# Side-chain changes in a minibinder for a DUF1877 family protein

The target is a DUF1877 family protein from Actinomycetes.

Target sequence: MLGVHFAVTAVQEKAWDAIHRCLTGGTLDPDAGEYPLSHAVAGGRHLHEEYYVVYVTAAEVRDVAAALRGVDRAWLRTRFDAIDDPDYAGAGDDGDFEYTWTNLADLRAFYDRAAAAGRAVVFTAT

Starting binder sequence: SRRRLERLRSPHYFPFEFDLNEEDEEEDEEEVEEIARIMVRINKLLDKLLEAARRRKNEKVRRKILNRIKEILGERSGGEVIEALKRLLRRV

Here is the predicted structure of the unmutated complex.
Amino acid sequence: MLGVHFAVTAVQEKAWDAIHRCLTGGTLDPDAGEYPLSHAVAGGRHLHEEYYVVYVTAAEVRDVAAALRGVDRAWLRTRFDAIDDPDYAGAGDDGDFEYTWTNLADLRAFYDRAAAAGRAVVFTAT
Amino acid sequence: SRRRLERLRSPHYFPFEFDLNEEDEEEDEEEVEEIARIMVRINKLLDKLLEAARRRKNEKVRRKILNRIKEILGERSGGEVIEALKRLLRRV
Repeated sequence: MLGVHFAVTAVQEKAWDAIHRCLTGGTLDPDAGEYPLSHAVAGGRHLHEEYYVVYVTAAEVRDVAAALRGVDRAWLRTRFDAIDDPDYAGAGDDGDFEYTWTNLADLRAFYDRAAAAGRAVVFTAT
Repeated sequence: SRRRLERLRSPHYFPFEFDLNEEDEEEDEEEVEEIARIMVRINKLLDKLLEAARRRKNEKVRRKILNRIKEILGERSGGEVIEALKRLLRRV
């Protein structure tokens, strides 16, 4: 059997949309933005054509974790307020921002743990 | 993958962390492919689990699906995965 160990912390459903946009450049394009923030949600290696399964290597996880430490509330607010894509499904109001910020904090903690353990990450959505 | 992402309305996102052996490139790719196969199975079960929760199916059905996920992950996960999923289900 592979020497693979899985652990999970659930990320809130709609928050990934806003988080990816804030971290990259306002769109939900998985190819948008710059490494390493681009890889926090959608920018990793997609492993399957039908199912959403995205792989971030252990080395990349360390880079993402380090980059996320530079993302504070004011930084995120500025990027969140700049979202103007009509395809964004969130309300775009203060409640939507607070939801996004709470989930970013959870995502940062997740990446910090994975990086400290020397682990890779797989992101799946349904 | 942009097409798949755009088709998901209000998706639930599940980040999994795992140890990966650092061996030659061929073995690394075989490990990645195995992870992909496992995660596709998990994805299908997560979809069924969320559907069962939305339809307010009885606890036995949800428990059966959770147990199947646990079986597929085997020793690769502790109870943490199942507890995280239970927390999510309370919000659905």

All structures and binding changes here are computational predictions, not measurements.

## Proline 15 to leucine, glutamate 26 to aspartate

Pro15, in the binder's strand, rests against target Thr9, Phe110 and Phe123; Glu26, in its second helix, has no lasting contact. Basically, these changes push predicted binding upward, and the mutant becomes the baseline.

Leu15 keeps Phe110 and Phe123 but leaves Thr9. Leucine probably suits both the strand and this aromatic patch better than proline, although its effect is not separated from that of Asp26.

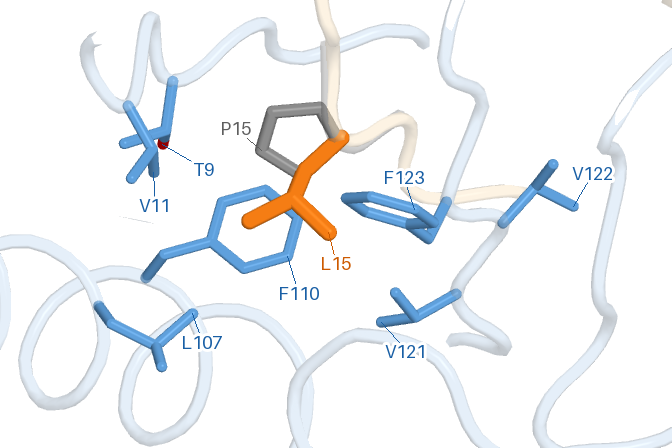
Proline 15 (gray) to leucine (orange), with target residues in blue, including Phe110 and Phe123. In every panel, a dashed line is a polar contact in that particular model; some don't hold up in repeat predictions, and the text doesn't count them.

## Phenylalanine 14 to tyrosine, alanine 36 to arginine

Strand residue Phe14 touches target Val8, Thr124 and Thr126, sharing a backbone hydrogen bond with Thr124. Helical Ala36 meets target Leu47. In this binder, the pair reduces predicted binding and is dropped.

Tyr14 retains only Thr126, while Arg36 still meets Leu47. Disturbed strand pairing may be responsible, but either change could cause it.

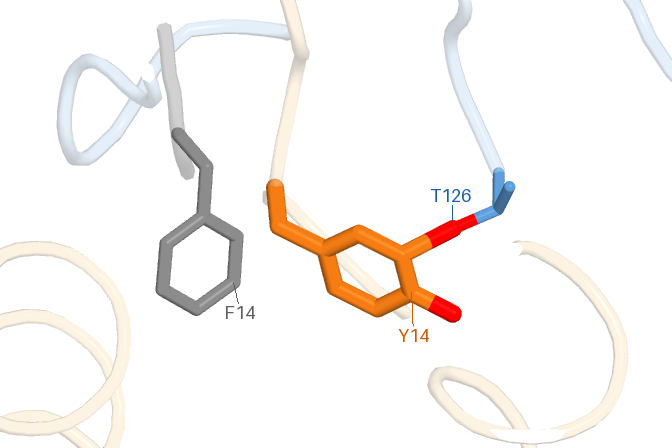
Phenylalanine 14 to tyrosine, beside target Thr126.

## Leucine 20 to threonine

Loop residue Leu20 lies against target Ala120. If the binder takes on threonine here, its engagement is expected to be preserved. The baseline stays.

Thr20 only grazes Ala120 and nearby residues, suggesting that leucine's nonpolar contact contributes little.

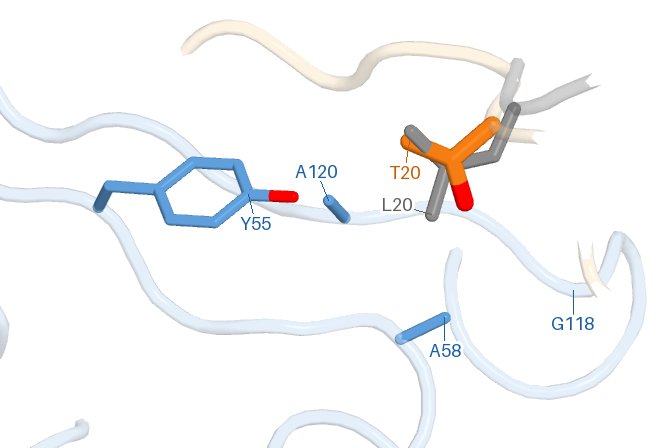
Leucine 20 to threonine, near target Tyr55 and Ala120.

## Arginine 4 to leucine

In the first helix, Arg4 hydrogen-bonds to target His46 and the His48 backbone, and lies along Glu49 through Tyr52. For the leucine mutant, predicted binding is steady, and arginine is kept.

Leu4 loses the hydrogen bonds but still covers Glu49 through Tyr52, so packing may be sufficient here.

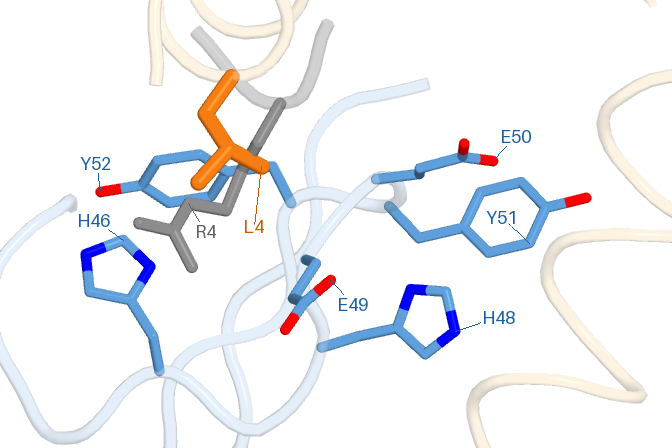
Arginine 4 to leucine, alongside target Glu49 through Tyr52.

## Glutamate 17 to arginine, leucine 73 to isoleucine

Strand residue Glu17 forms a salt bridge with target Arg119 and touches Phe110 and Ala114. Leu73, in the third helix, meets target Val8. Our model suggests that these changes hinder recognition of the target; neither is kept.

The binder shifts, and Arg17 hydrogen-bonds to target residues including Gln12 and Tyr111, while Ile73 keeps Val8. Reversing the charge beside Arg119 is the likelier cause, though it is not tested alone.

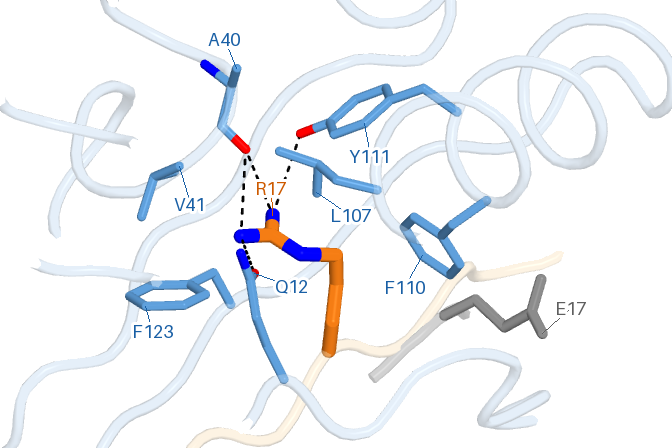
Glutamate 17 to arginine, near target Gln12, Phe110 and Tyr111.

## Phenylalanine 14 to leucine, glutamate 29 to arginine

Binder Phe14 spans target Val8, Thr124 and Thr126, and helical Glu29 pairs with target Arg45. By the model's reckoning, this mutant is a weaker binder than the baseline, which stands.

Leu14 holds only Thr124, with the backbone bond intact, and Arg29 loses the salt bridge. Reduced packing and reversed charge could both contribute.

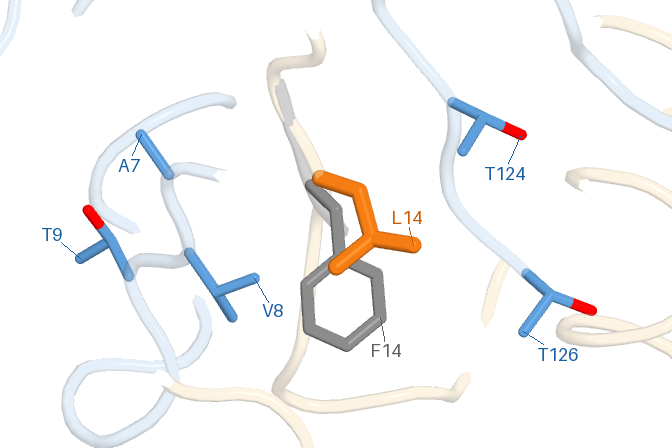
Phenylalanine 14 to leucine, near target Val8, Thr124 and Thr126.

## Glutamate 75 to isoleucine

Glu75 occupies a binder loop without a consistent target partner. Basically, isoleucine here pushes modelled binding downward and is discarded.

Ile75 finds no partner either. Binder Ile42, Lys70 and Leu73 lose target contacts, but nothing at position 75 directly explains the result.

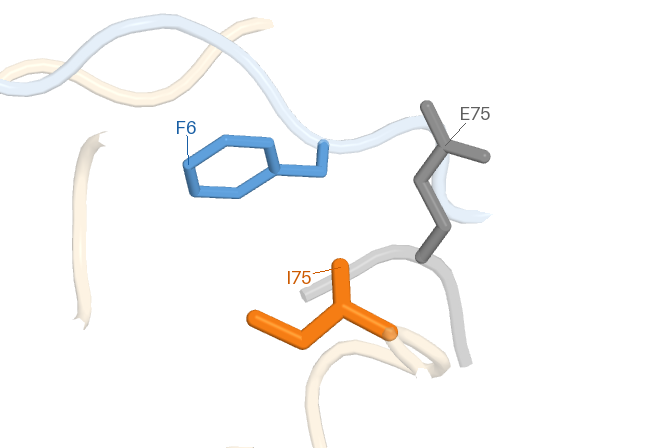
Glutamate 75 to isoleucine, with target Phe6.

## Valine 32 to lysine, glutamate 34 to aspartate

On the second helix, Val32 touches target Tyr55 and Glu34 touches target Leu2. In this binder, the two changes reduce computed binding and are set aside.

Lys32 keeps Tyr55 but brings positive charge near target Arg45, whose salt bridge with binder Glu29 disappears. The shorter Asp34 scarcely reaches Leu2. Repulsion and lost packing are both plausible causes.

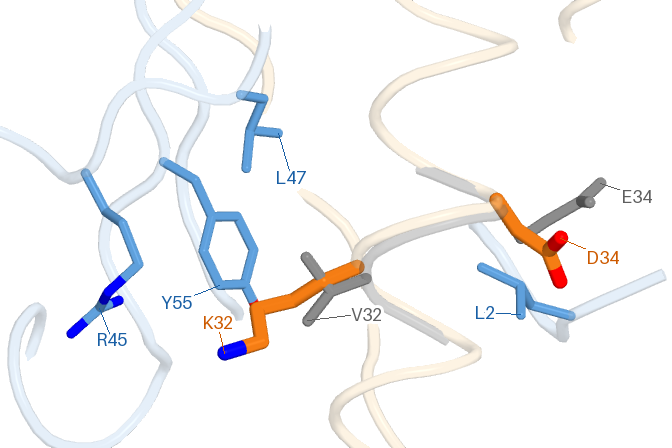
Valine 32 to lysine and glutamate 34 to aspartate, near target Leu2, Arg45 and Tyr55.

## Serine 1 to threonine

At the binder's tip, Ser1 hydrogen-bonds to the backbone of target Glu49. If the binder takes on threonine, its predicted engagement is preserved. Serine stays.

Thr1 keeps the bond, probably because it too has a hydroxyl, and adds packing against Glu49 without evident benefit.

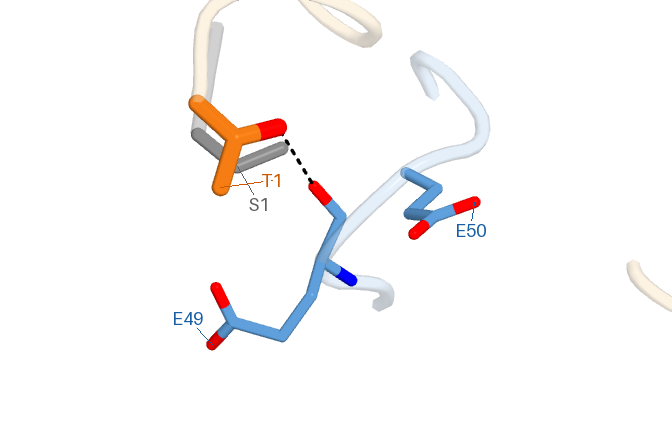
Serine 1 to threonine, beside target Glu49 and Glu50.

## Leucine 50 to arginine

Leu50, in the second helix, just brushes target Thr126. For the arginine mutant, predicted binding is lower, so leucine remains.

Arg50 hydrogen-bonds to Thr126 and rests against it, but binder Phe14 loses target Val8 and Thr126. The new contact may displace more useful packing.

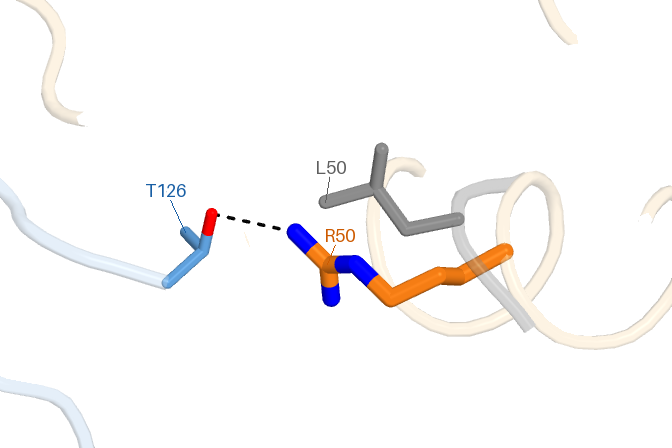
Leucine 50 to arginine, beside target Thr126.

## Phenylalanine 16 to histidine

Mid-strand, Phe16 sits against target Phe6 and Thr124, its backbone bonded to Val122. Our model suggests that histidine greatly hinders recognition, and it is rejected.

His16 retains Phe6 and the backbone bond but loses Thr124. This site probably needs a large nonpolar surface that the smaller, polar ring cannot supply.

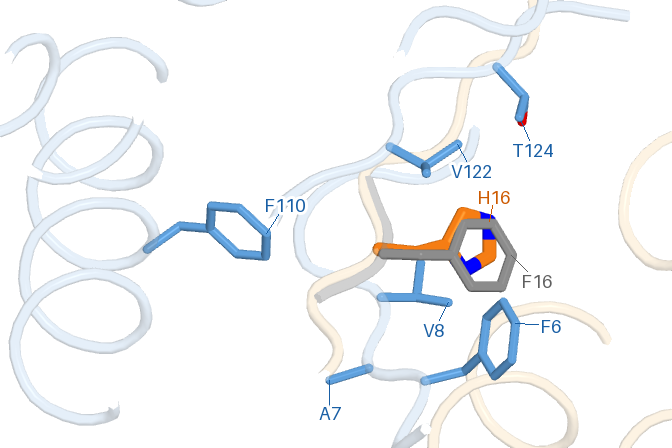
Phenylalanine 16 to histidine, near target Phe6, Val122 and Thr124.

## Leucine 15 to asparagine, aspartate 24 to glutamate

Binder Leu15 contacts target Phe110 and Phe123, whereas loop residue Asp24 has no stable contact. By the model's reckoning, this mutant binds more weakly than the baseline, which is retained.

Asn15 merely skims target Val11 and Phe123, and Glu24 stays unengaged. Though the changes are not separated, a polar amide seems poorly matched to the aromatic patch.

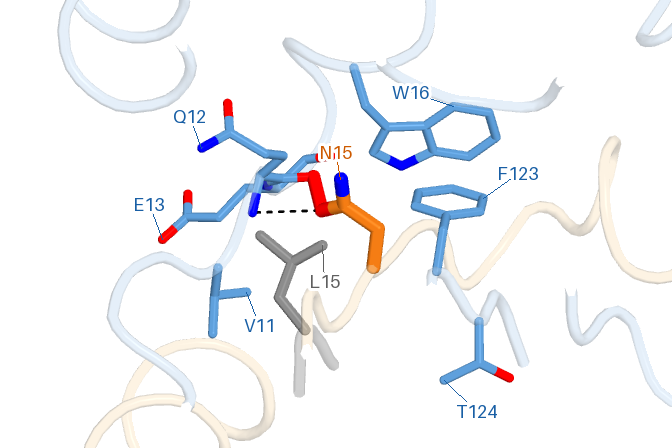
Leucine 15 to asparagine, near target Val11 and Phe123.

## Phenylalanine 18 to isoleucine

At the strand's end, Phe18 touches target Val4 and Val122, its backbone bonded to Ala120. Basically, isoleucine pushes predicted binding upward, and this mutant becomes the baseline.

Ile18 keeps those contacts and adds packing against Ala120, while binder Phe16 now presses on target Val122. The compact, branched side chain favors strands and may allow a closer fit.

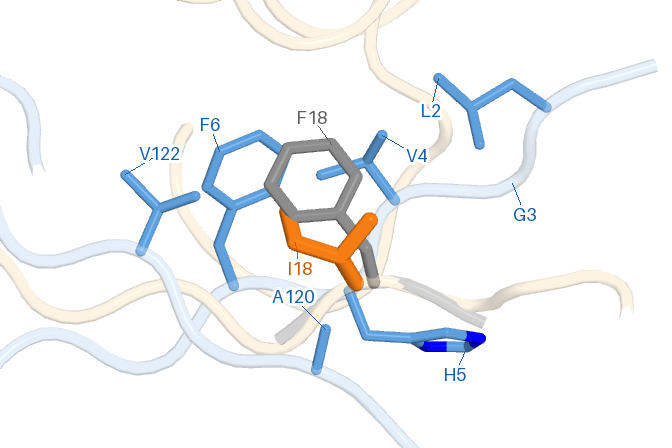
Phenylalanine 18 to isoleucine, among target Val4, Ala120 and Val122.

## Arginine 3 to phenylalanine

Arg3, in the first helix, forms a salt bridge with target Glu50. In this binder, phenylalanine reduces modelled binding and is not adopted.

Phe3 makes no lasting contact, and neighboring Arg4, Arg7 and Leu8 each lose some packing. The charge pair may help position this helix.

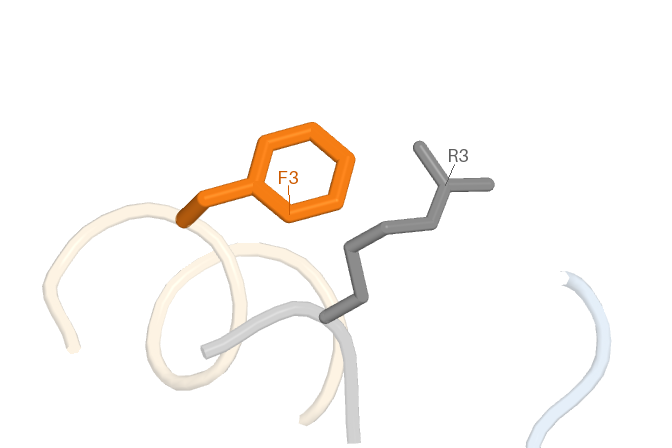
Arginine 3 to phenylalanine, with no target residue close enough to show.

## Isoleucine 35 to arginine

From the second helix, Ile35 contacts target Leu2 and Tyr55. If the binder takes on arginine, its engagement is expected to be impaired, so isoleucine stays.

Arg35 trades Leu2 for target Val4 and hydrogen-bonds to Tyr55. That bond probably cannot repay the cost of placing a charge among nonpolar groups.

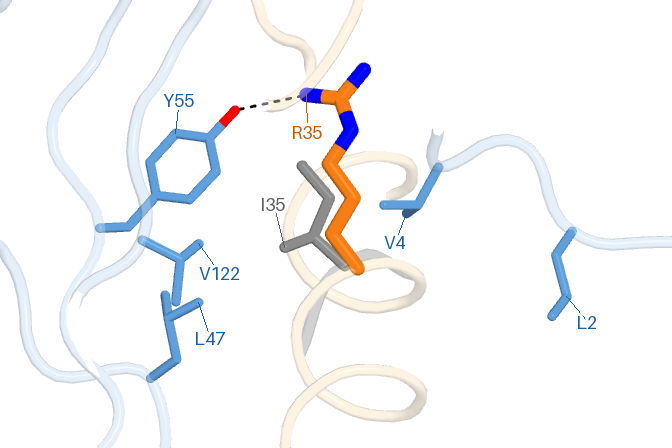
Isoleucine 35 to arginine, near target Leu2, Val4 and Tyr55.

## Arginine 9 to lysine, aspartate 19 to alanine

Helical Arg9 forms a salt bridge with target Asp87. Loop residue Asp19 forms another with target Arg119, plus a backbone bond to Gly3. For this pair of changes, predicted binding is lower; neither is kept.

Lys9 disengages despite its positive charge, and Ala19 touches only target His5. Losing either salt bridge could explain the decline.

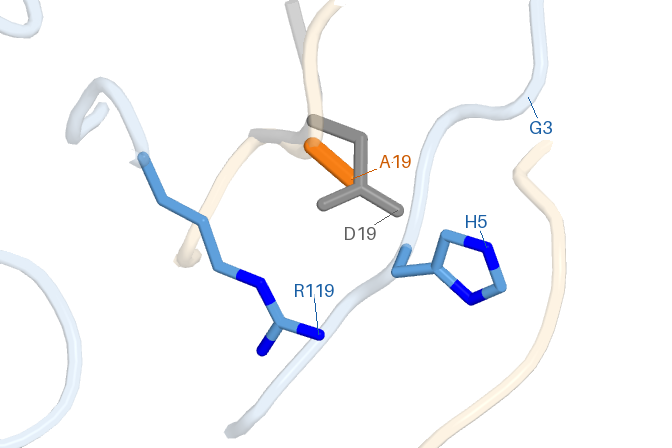
Aspartate 19 to alanine, near target Gly3, His5 and Arg119.

## What the predictions favor

The best design carries proline 15 to leucine, glutamate 26 to aspartate and phenylalanine 18 to isoleucine. Its interface is confidently modelled, and its predicted binding is far better than the starting binder's.

Final binder sequence: SRRRLERLRSPHYFLFEIDLNEEDEDEDEEEVEEIARIMVRINKLLDKLLEAARRRKNEKVRRKILNRIKEILGERSGGEVIEALKRLLRRV

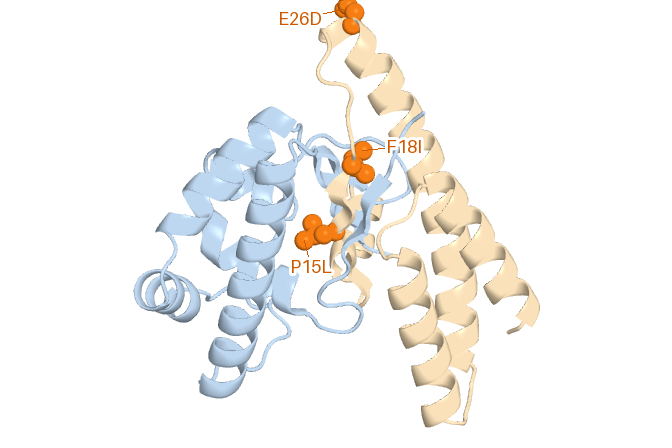
The final complex, with the target pale blue, the binder pale orange and changed side chains as orange spheres.

The predictions favor a binder strand paired with the target backbone from Ala120 to Thr126, bearing nonpolar side chains. Single changes support phenylalanine at binder position 16 and isoleucine at 18; paired changes point less directly to phenylalanine at 14 and leucine at 15. On the second helix, nonpolar Ile35, Leu50 and probably Val32 are preferred.

Around this core, the predictions favor complementary charges: binder Arg3 with target Glu50 and, less certainly, binder Arg9 with target Asp87, binder Glu17 and Asp19 with target Arg119, and binder Glu29 with target Arg45. They disfavor polar replacements in the strand's nonpolar positions, positive charge beside target arginines, and hydrogen bonds gained at the expense of packing.